Student: What is the target?

Tutor: It is the large ribosomal subunit protein uL18 from a Chlamydiota bacterium.

Student: Here is its sequence: MSHKKYSLKEKRAMRVRSKIKAGTTRPRLSLHRSNKHLYAQIIDDAQGVTLVGLSSSSFEGATKSEIAANFGKAFAAKVAEKKIDEVVFDRGSSKFHGRVKAFADSARESGLKF
And the starting antibody Fv, numbered sequentially along each chain: VH: EVQLVESGGGLVQPGGSLRLSCAASGFTFSYHGMSWVRQAPGKGLEWVSVIYSDGDTYYADSVKGRFTISRHNSKNTLYLQMNSLRAEDTAVYYCARGVRRFDVWGQGTTVTVSS VL: DIVMTQSPSFLSASVGDRVTITCRASQGISFLLAWYQQKPGKAPKLLIYAASKLESGVPSRFSGSGSGTEFTLTISSLQPEDFATYYCQQSKGGETFTFGQGTKLEIK

The predicted pose of the binder on its target:
Amino acid sequence: MSHKKYSLKEKRAMRVRSKIKAGTTRPRLSLHRSNKHLYAQIIDDAQGVTLVGLSSSSFEGATKSEIAANFGKAFAAKVAEKKIDEVVFDRGSSKFHGRVKAFADSARESGLKF
Amino acid sequence: EVQLVESGGGLVQPGGSLRLSCAASGFTFSYHGMSWVRQAPGKGLEWVSVIYSDGDTYYADSVKGRFTISRHNSKNTLYLQMNSLRAEDTAVYYCARGVRRFDVWGQGTTVTVSS
Amino acid sequence: DIVMTQSPSFLSASVGDRVTITCRASQGISFLLAWYQQKPGKAPKLLIYAASKLESGVPSRFSGSGSGTEFTLTISSLQPEDFATYYCQQSKGGETFTFGQGTKLEIK
Repeated sequence: MSHKKYSLKEKRAMRVRSKIKAGTTRPRLSLHRSNKHLYAQIIDDAQGVTLVGLSSSSFEGATKSEIAANFGKAFAAKVAEKKIDEVVFDRGSSKFHGRVKAFADSARESGLKF
Repeated sequence: EVQLVESGGGLVQPGGSLRLSCAASGFTFSYHGMSWVRQAPGKGLEWVSVIYSDGDTYYADSVKGRFTISRHNSKNTLYLQMNSLRAEDTAVYYCARGVRRFDVWGQGTTVTVSS
Repeated sequence: DIVMTQSPSFLSASVGDRVTITCRASQGISFLLAWYQQKPGKAPKLLIYAASKLESGVPSRFSGSGSGTEFTLTISSLQPEDFATYYCQQSKGGETFTFGQGTKLEIK
């Protein structure tokens, strides 16, 4: 523990998560990216529970970005059903471009604030 | 139970100021965006302003620059500072919880702007 | 701003009737619409959110439908306690939240 070293990716994720938790009164939108799919969830860190979870695996589109946009809209709708309007976006170690950006832009257009 | 109670309404001359308060109870105030919505006598609902849980604020064009929404999370209180009041600001002012839908409402406080 | 237009502005109907109120947005608002009921001298009450989701405690005779620019509120069998003014409200963009002008429902 005291001598463990972390990768640059792990260090970046730890910094983002620590910053979010230090100031948060809002649920966390956690986005995980694999080569084929996105997985998004809304987490209440105070209670340690997931409020919403959805995978992009059932969504279609001409491109990966189009699939991500359709997923973002559907995710925002599911979040709205739970009466959740405001979140803190946690992309982990993923960079804000490509599918991650398409998801985020679409979710914002569909009314989720972050 | 979940409750919002407005106060601070009254009679004021044009150009005057009032500060409205809304006391919240029965829920975690800091988790929610809050809005003011008004209704002039015999008229429909008009959204006035919102403050998000992160402190971001937005205003209807009709009040921008004259009204300031604020919140004090540790006191569970929402505020609306109204300056440069006009006759058309005469209305019942409601405190409401939410942003995409207003799921809890107070009973309103009446502001009358008249010479 | 997004303008919300309700029709009709006034509606008279009998107990037991099916009533439909329409709300049209000046631009697409996806599912970001709510419906409210307001009785004389009272604060508004949320009926429907996210275009079609019924608020807890609201009778199942109320339903909402639509997306994009056209939305409807339906009361499947009108009751005496349903006389009120009904408002739609959009929340697209998260910066302004405009209401329709209202539909007054009178029970005959």
Where is the site?

Tutor: It spans the target's helical stretches around Ala80 and Ser110, the loops after them, carrying Lys83, Asp85, Glu86, Gly111 and Lys113, and a loop at Thr25. All structures and binding outcomes here are computed, and none has been measured.

Student: The first round combines heavy-chain Ser30→Thr and Tyr52→Arg with light-chain Tyr49→Ser. Stronger or weaker than the start?

Tutor: Far weaker, by prediction, with no reliable pose. Heavy-chain Ser30 only grazes the target's Thr25, but heavy-chain Tyr52 rests on its Glu86 and Lys113, and light-chain Tyr49 on its Glu81 and Lys83. Removing both rings may be costly, though no single change can be blamed.

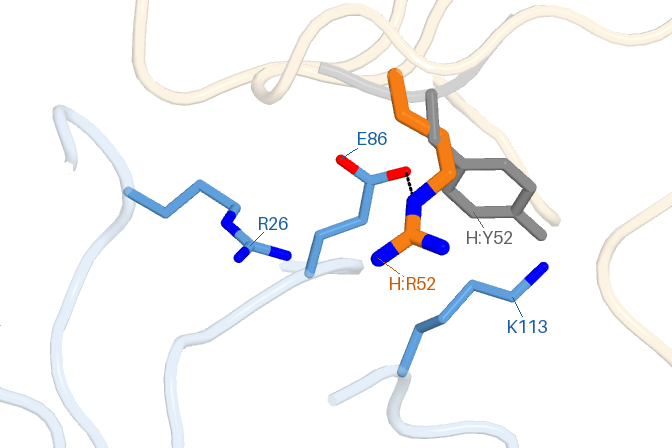
Heavy-chain Tyr52→Arg near target Arg26, Glu86 and Lys113, with the old side chain gray, the new one orange and the target blue. Throughout, dashed lines are the polar contacts of just the one model drawn; only those that persist from model to model count as bonds in the text.

Student: What happens with heavy-chain Arg100→Trp?

Tutor: Predicted binding gets much weaker, and no pose is trustworthy. This CDR-H3 arginine forms a salt bridge with the target's Asp85 and hydrogen bonds to the backbone of Asp85 and Gly111. Tryptophan cannot supply the charge, which may explain it.

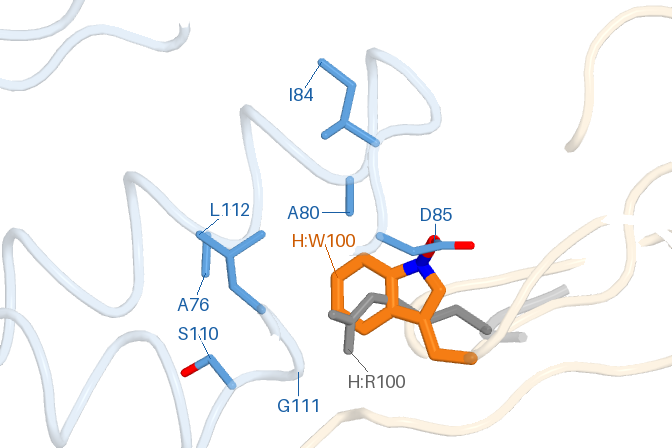
Heavy-chain Arg100→Trp near target Ala80, Asp85 and Gly111.

Student: With heavy-chain Tyr31→Ile, does the binder become less sticky?

Tutor: No, it is predicted to become stickier. In CDR-H1, tyrosine lies against the target's Thr25, while isoleucine reaches Thr24 too, as does heavy-chain Thr28. A compact, branched side chain may fit this loop better, although heavy-chain Asp54 loses its salt bridge to target Arg26. This becomes the parent, the design that further changes build on.

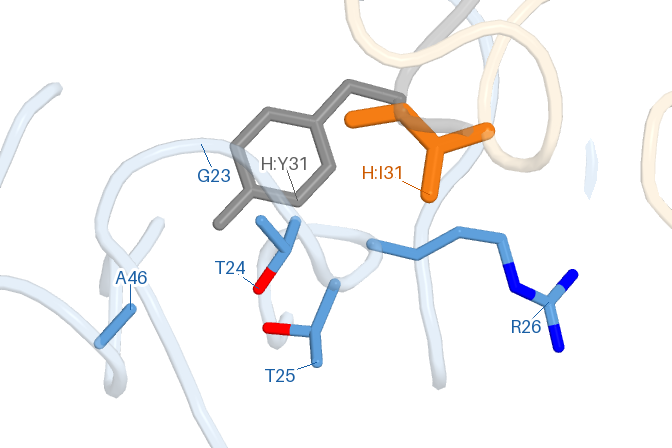
Heavy-chain Tyr31→Ile near target Thr24, Thr25 and Arg26.

Student: Is binding lost with heavy-chain Arg100→Trp on this parent?

Tutor: Yes, modelled binding declines sharply, again without a dependable pose. Here the arginine pairs with the target's Asp85 and bonds to the backbone of Ile84, Ser110 and Gly111, a polar network that tryptophan probably cannot reproduce.

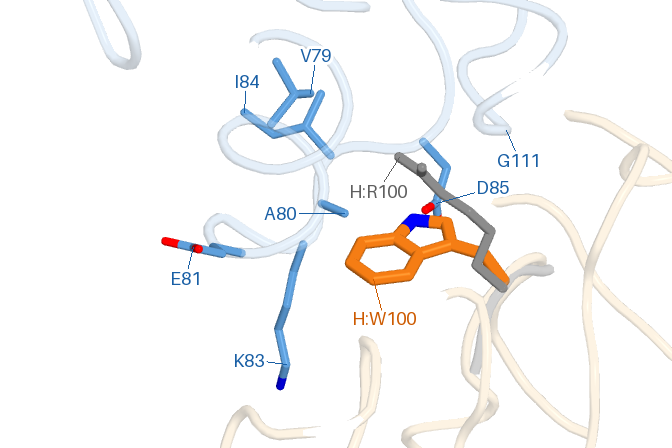
Heavy-chain Arg100→Trp, overlaid on the parent's pose, near target Ala80, Ile84, Asp85 and Gly111.

Student: How does heavy-chain His32→Arg change binding?

Tutor: It leaves predicted binding about as is. Either residue only brushes the target's Glu86, so the new positive charge finds no firm partner. The parent stays.

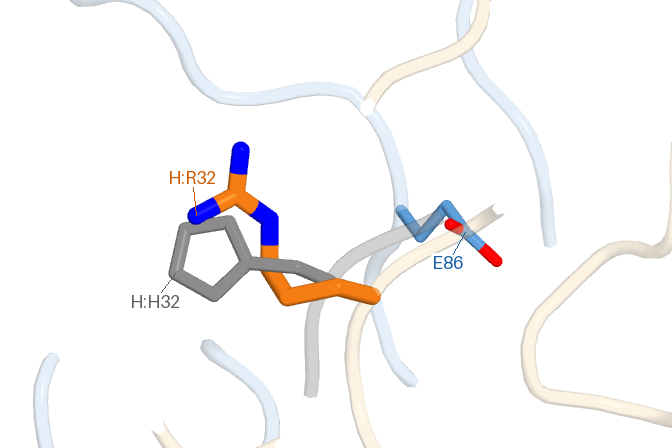
Heavy-chain His32→Arg near target Glu86.

Student: Would heavy-chain Asp54→Thr make a stronger or weaker binder?

Tutor: Neither; the prediction is comparable. This CDR-H2 aspartate pairs with the target's Lys113 but sits near its like-charged Glu86. Threonine hardly touches either, so the lost attraction and relieved repulsion may cancel. The change is not kept.

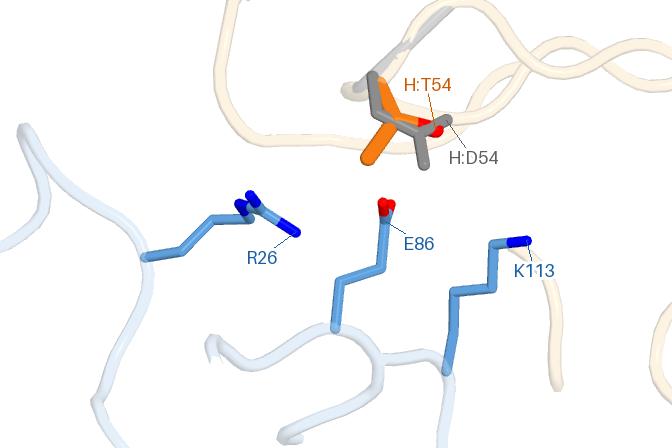
Heavy-chain Asp54→Thr near target Arg26, Glu86 and Lys113.

Student: What happens if we combine heavy-chain Gly98→Lys and Arg100→Gly with light-chain Lys53→Tyr?

Tutor: Predicted binding improves. Heavy-chain Lys98 takes over the salt bridge to the target's Asp85, where glycine had no steady contact, and heavy-chain Gly100 holds Asp85 through a backbone hydrogen bond. Light-chain position 53 trades a salt bridge with target Glu81 for a faint touch on Ala77. The charge facing Asp85 can apparently come from another position, but the credit belongs to the trio, and all three enter the parent.

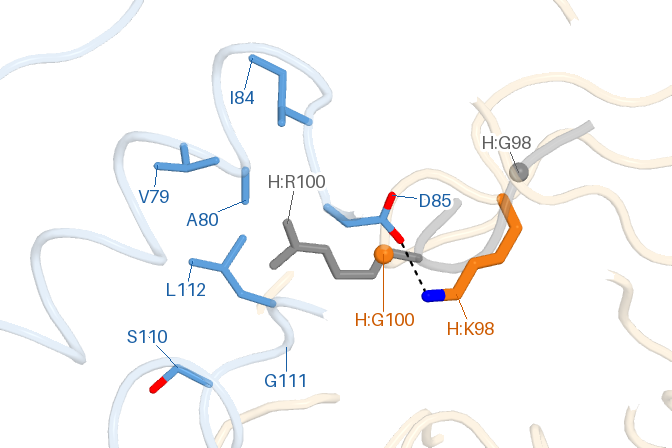
Heavy-chain Arg100→Gly and Gly98→Lys near target Ala80, Asp85 and Gly111.

Student: Does reverting with light-chain Tyr53→Lys make it less sticky?

Tutor: Yes, far less sticky in the prediction. The binder adopts a different pose, with the lysine hydrogen bonding to the target's Ser30. So this CDR-L2 tyrosine seems important in this parent, although its slight contact with target Ala77 doesn't explain why.

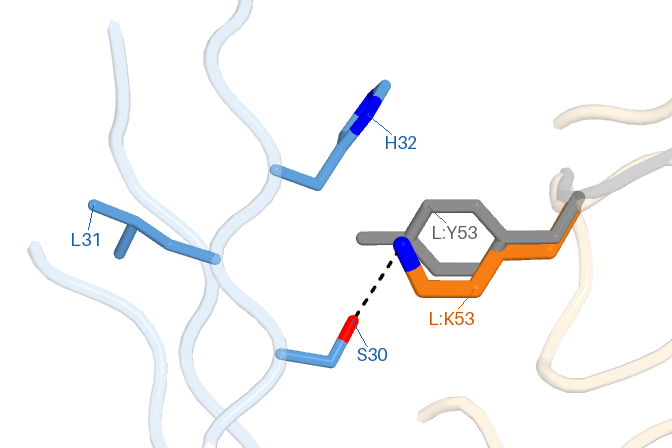
Light-chain Tyr53→Lys, with the parent overlaid on the new pose, near target Ser30, Leu31 and His32.

Student: Is binding lost with light-chain Tyr53→Gln?

Tutor: Yes, computed binding falls steeply, and no convincing pose emerges. Glutamine is neutral, so lysine's charge is unlikely to be the whole problem. The aromatic ring may be what suits the helix around target Ala77.

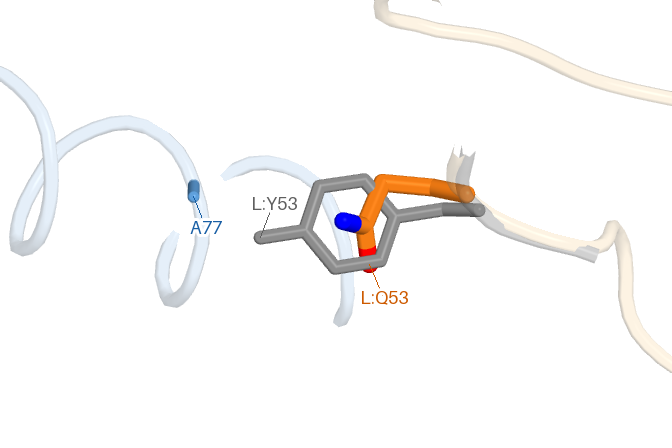
Light-chain Tyr53→Gln, overlaid on the parent's pose, near target Ala77.

Student: What does heavy-chain Ser53→Pro do?

Tutor: It severely erodes predicted binding, leaving the pose uncertain. This CDR-H2 serine holds the target's Glu86 with both backbone and side-chain hydrogen bonds. Proline has neither an amide hydrogen nor a hydroxyl to offer.

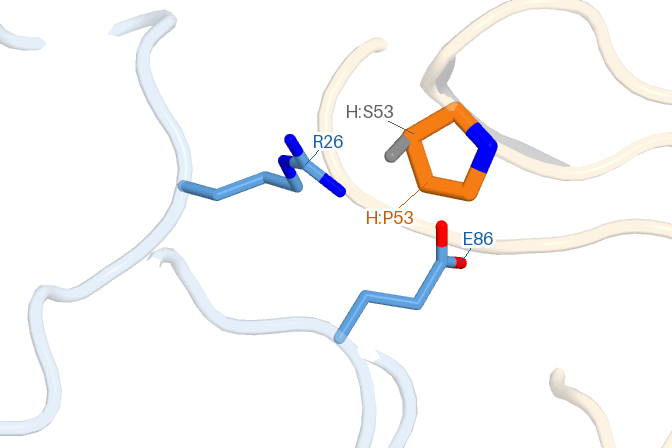
Heavy-chain Ser53→Pro, overlaid on the parent's pose, near target Arg26 and Glu86.

Student: And heavy-chain Ser53→Asp, stronger or weaker?

Tutor: Much weaker, by prediction, with no settled pose. Aspartate keeps the backbone amide but replaces the hydroxyl with a negative charge beside the target's Glu86. Both substitutions suggest that this glutamate wants a hydrogen-bond donor.

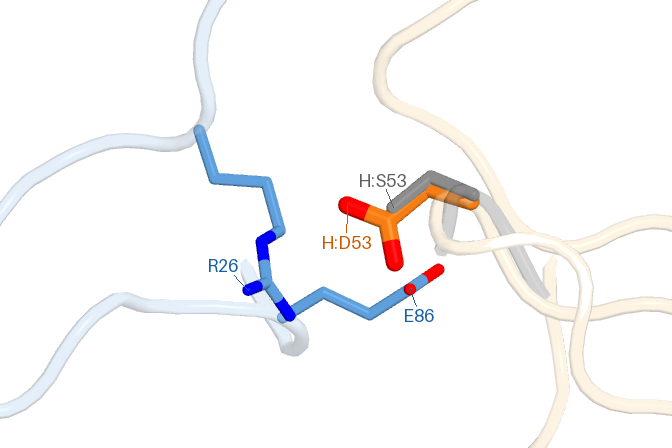
Heavy-chain Ser53→Asp, overlaid on the parent's pose, near target Arg26 and Glu86.

Student: What happens with heavy-chain Tyr52→Arg alone?

Tutor: Modelled binding gets far weaker, and no credible pose is found. The ring lies against the target's Glu86 and Lys113. Arginine might attract the glutamate, but it gives up that flat surface and probably repels the lysine.

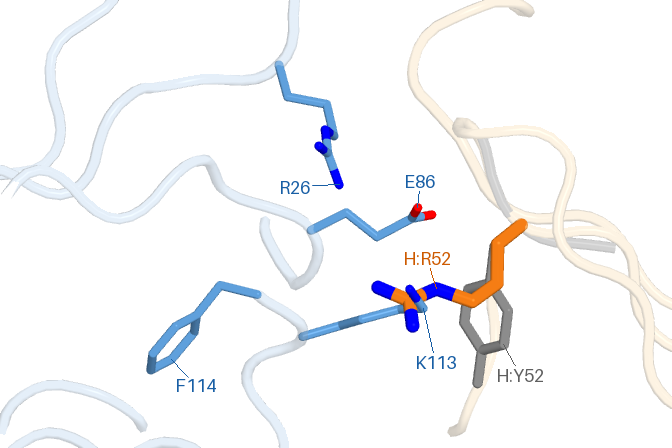
Heavy-chain Tyr52→Arg, overlaid on the parent's pose, near target Arg26, Glu86 and Lys113.

Student: With heavy-chain Gly100→Lys, is it less sticky?

Tutor: Yes, predicted to be much less so, with no reliable pose. Glycine contributes a backbone bond to the target's Asp85. With heavy-chain Lys98 already serving that aspartate, another lysine may be left without a partner, and it cannot match the hydrogen bonding arginine once provided here.

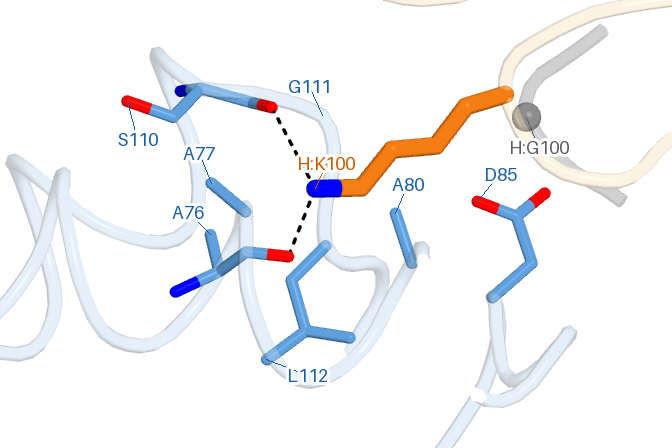
Heavy-chain Gly100→Lys near target Ala80, Asp85 and Gly111.

Student: Is binding lost with heavy-chain His32→Arg and Gly100→Trp plus light-chain Gly94→Leu?

Tutor: No, the prediction shows a gain. Heavy-chain Trp100 keeps the backbone bond to the target's Asp85 and settles against Ala80, Asp85 and Gly111. In CDR-L3, light-chain Leu94 covers target Gly111, Leu112 and Lys113, where glycine had no steady contact. Heavy-chain Arg32, like histidine, only skims the target. Tryptophan may fit now because heavy-chain Lys98 supplies the charge, though no change is isolated. All three are carried forward.

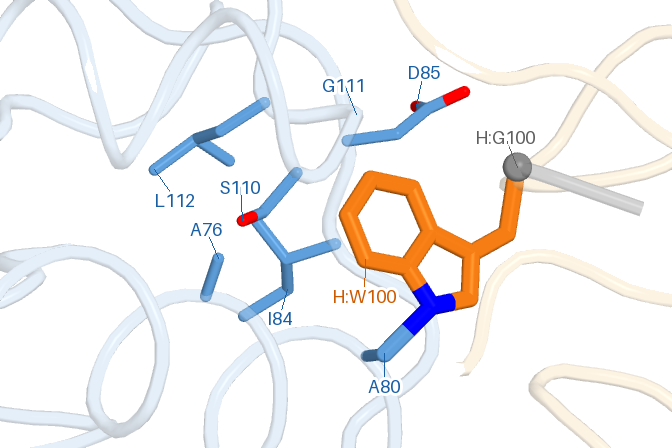
Heavy-chain Gly100→Trp near target Ala80, Ile84, Asp85 and Gly111.

Student: How does light-chain Tyr53→Lys affect this parent?

Tutor: It erodes predicted binding heavily, and no pose is dependable. The tyrosine now rests on the target's Ala80 and Glu81. Lysine paired with Glu81 in earlier designs, but here it apparently cannot replace the ring's packing.

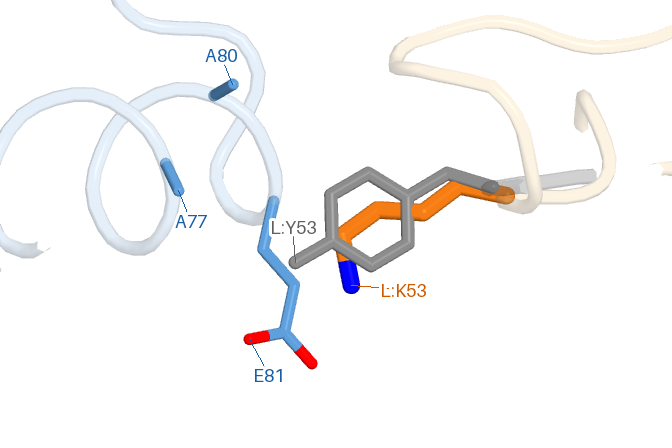
Light-chain Tyr53→Lys, overlaid on the parent's pose, near target Ala77, Ala80 and Glu81.

Student: Take heavy-chain Asp54→Ser and Asp103→Asn with light-chain Leu94→Ala. Stronger or weaker?

Tutor: Neither; predicted binding is much as before. Heavy-chain Ser54 gives up the salt bridge to the target's Lys113, and heavy-chain position 103 only grazes its Lys83 either way. Light-chain Ala94 keeps target Lys113 but loses Gly111 and Leu112. These contacts seem dispensable, unless the effects offset one another. The parent stays.

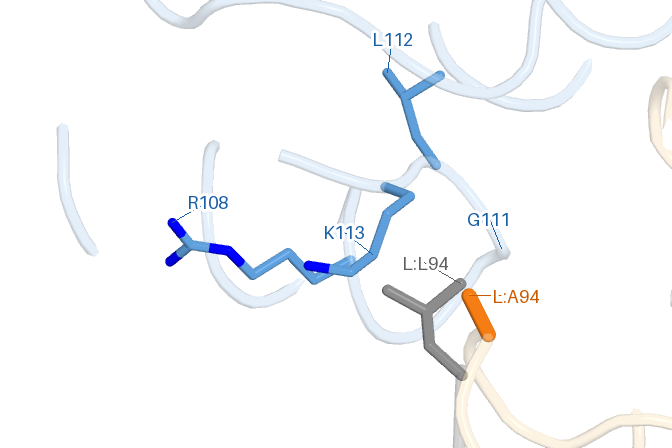
Light-chain Leu94→Ala near target Gly111, Leu112 and Lys113.

Student: What happens with heavy-chain Arg101→Ala?

Tutor: Computed binding improves. Neither side chain contacts the target steadily in this setting, so the effect looks indirect. Heavy-chain Arg32 gains a salt bridge to the target's Asp85 and a hydrogen bond to the Lys83 backbone, while light-chain Phe31 reaches target Lys73, though some contacts near Thr24 and Glu109 fade. Removing an idle positive charge may let heavy-chain Arg32 move in. This becomes the parent.

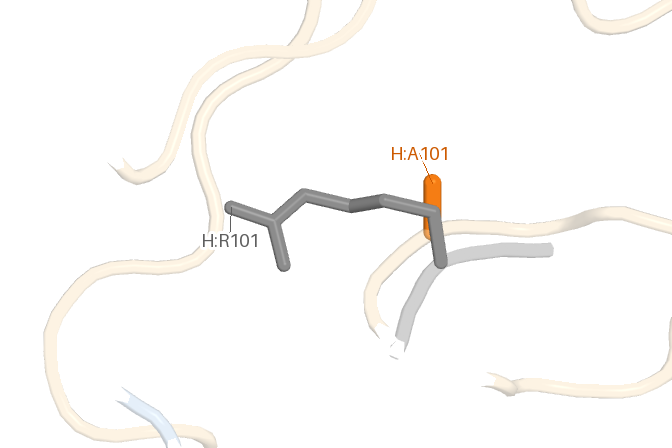
Heavy-chain Arg101→Ala, with no target residue close enough to draw.

Student: With heavy-chain Tyr52→Trp and light-chain Phe31→Lys and Leu94→Ser, does it become less sticky?

Tutor: Yes, far less sticky by prediction. Heavy-chain Trp52 still lies on the target's Glu86 and Lys113, and light-chain Ser94 keeps Lys113 but loses Gly111. Light-chain Lys31 abandons all of phenylalanine's packing on target Lys73, Ala76, Ala77 and Ser110, and heavy-chain Arg32 loses its new bonds. The missing phenylalanine is a plausible cause, but it isn't tested alone.

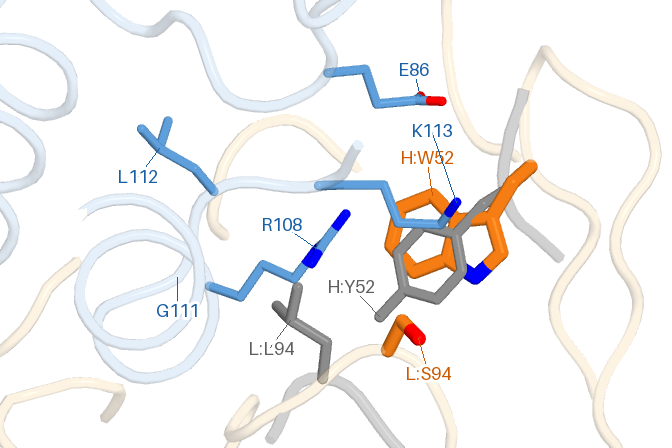
Heavy-chain Tyr52→Trp and light-chain Leu94→Ser near target Glu86, Gly111 and Lys113.

Student: Which design is best overall?

Tutor: The one with heavy-chain Tyr31→Ile, His32→Arg, Gly98→Lys, Arg100→Trp and Arg101→Ala, plus light-chain Lys53→Tyr and Gly94→Leu. It is predicted to bind far better than the start, with a confidently modelled interface.

Its sequence is: VH: EVQLVESGGGLVQPGGSLRLSCAASGFTFSIRGMSWVRQAPGKGLEWVSVIYSDGDTYYADSVKGRFTISRHNSKNTLYLQMNSLRAEDTAVYYCARKVWAFDVWGQGTTVTVSS VL: DIVMTQSPSFLSASVGDRVTITCRASQGISFLLAWYQQKPGKAPKLLIYAASYLESGVPSRFSGSGSGTEFTLTISSLQPEDFATYYCQQSKGLETFTFGQGTKLEIK

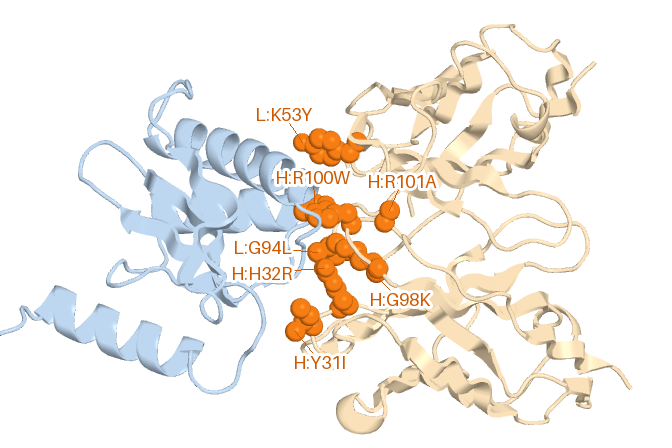
The final complex, with the target pale blue, the binder pale orange and side chains that differ from the start as orange spheres.

Student: So what does this target want from a binder?

Tutor: The predictions favor positive charge facing the target's Asp85, here from heavy-chain Lys98 and Arg32. With that supplied, heavy-chain Trp100 can fill the space between target Ala80, Ile84 and Gly111. Target Glu86 favors the hydrogen bonds of heavy-chain Ser53, with heavy-chain Tyr52 lying across it and Lys113. The helix around target Ala77 suits aromatic rings, especially light-chain Tyr53 and probably light-chain Phe31 and Tyr49. Heavy-chain Ile31 suits the target's Thr25 loop, and alanine beats arginine at heavy-chain 101, while heavy-chain 54 and light-chain 94 look more tolerant.

They disfavor proline or aspartate at heavy-chain 53, arginine at heavy-chain 52, lysine at heavy-chain 100, and lysine or glutamine replacing light-chain Tyr53. They also argue against removing heavy-chain Arg100 unless another residue takes over its salt bridge to the target's Asp85.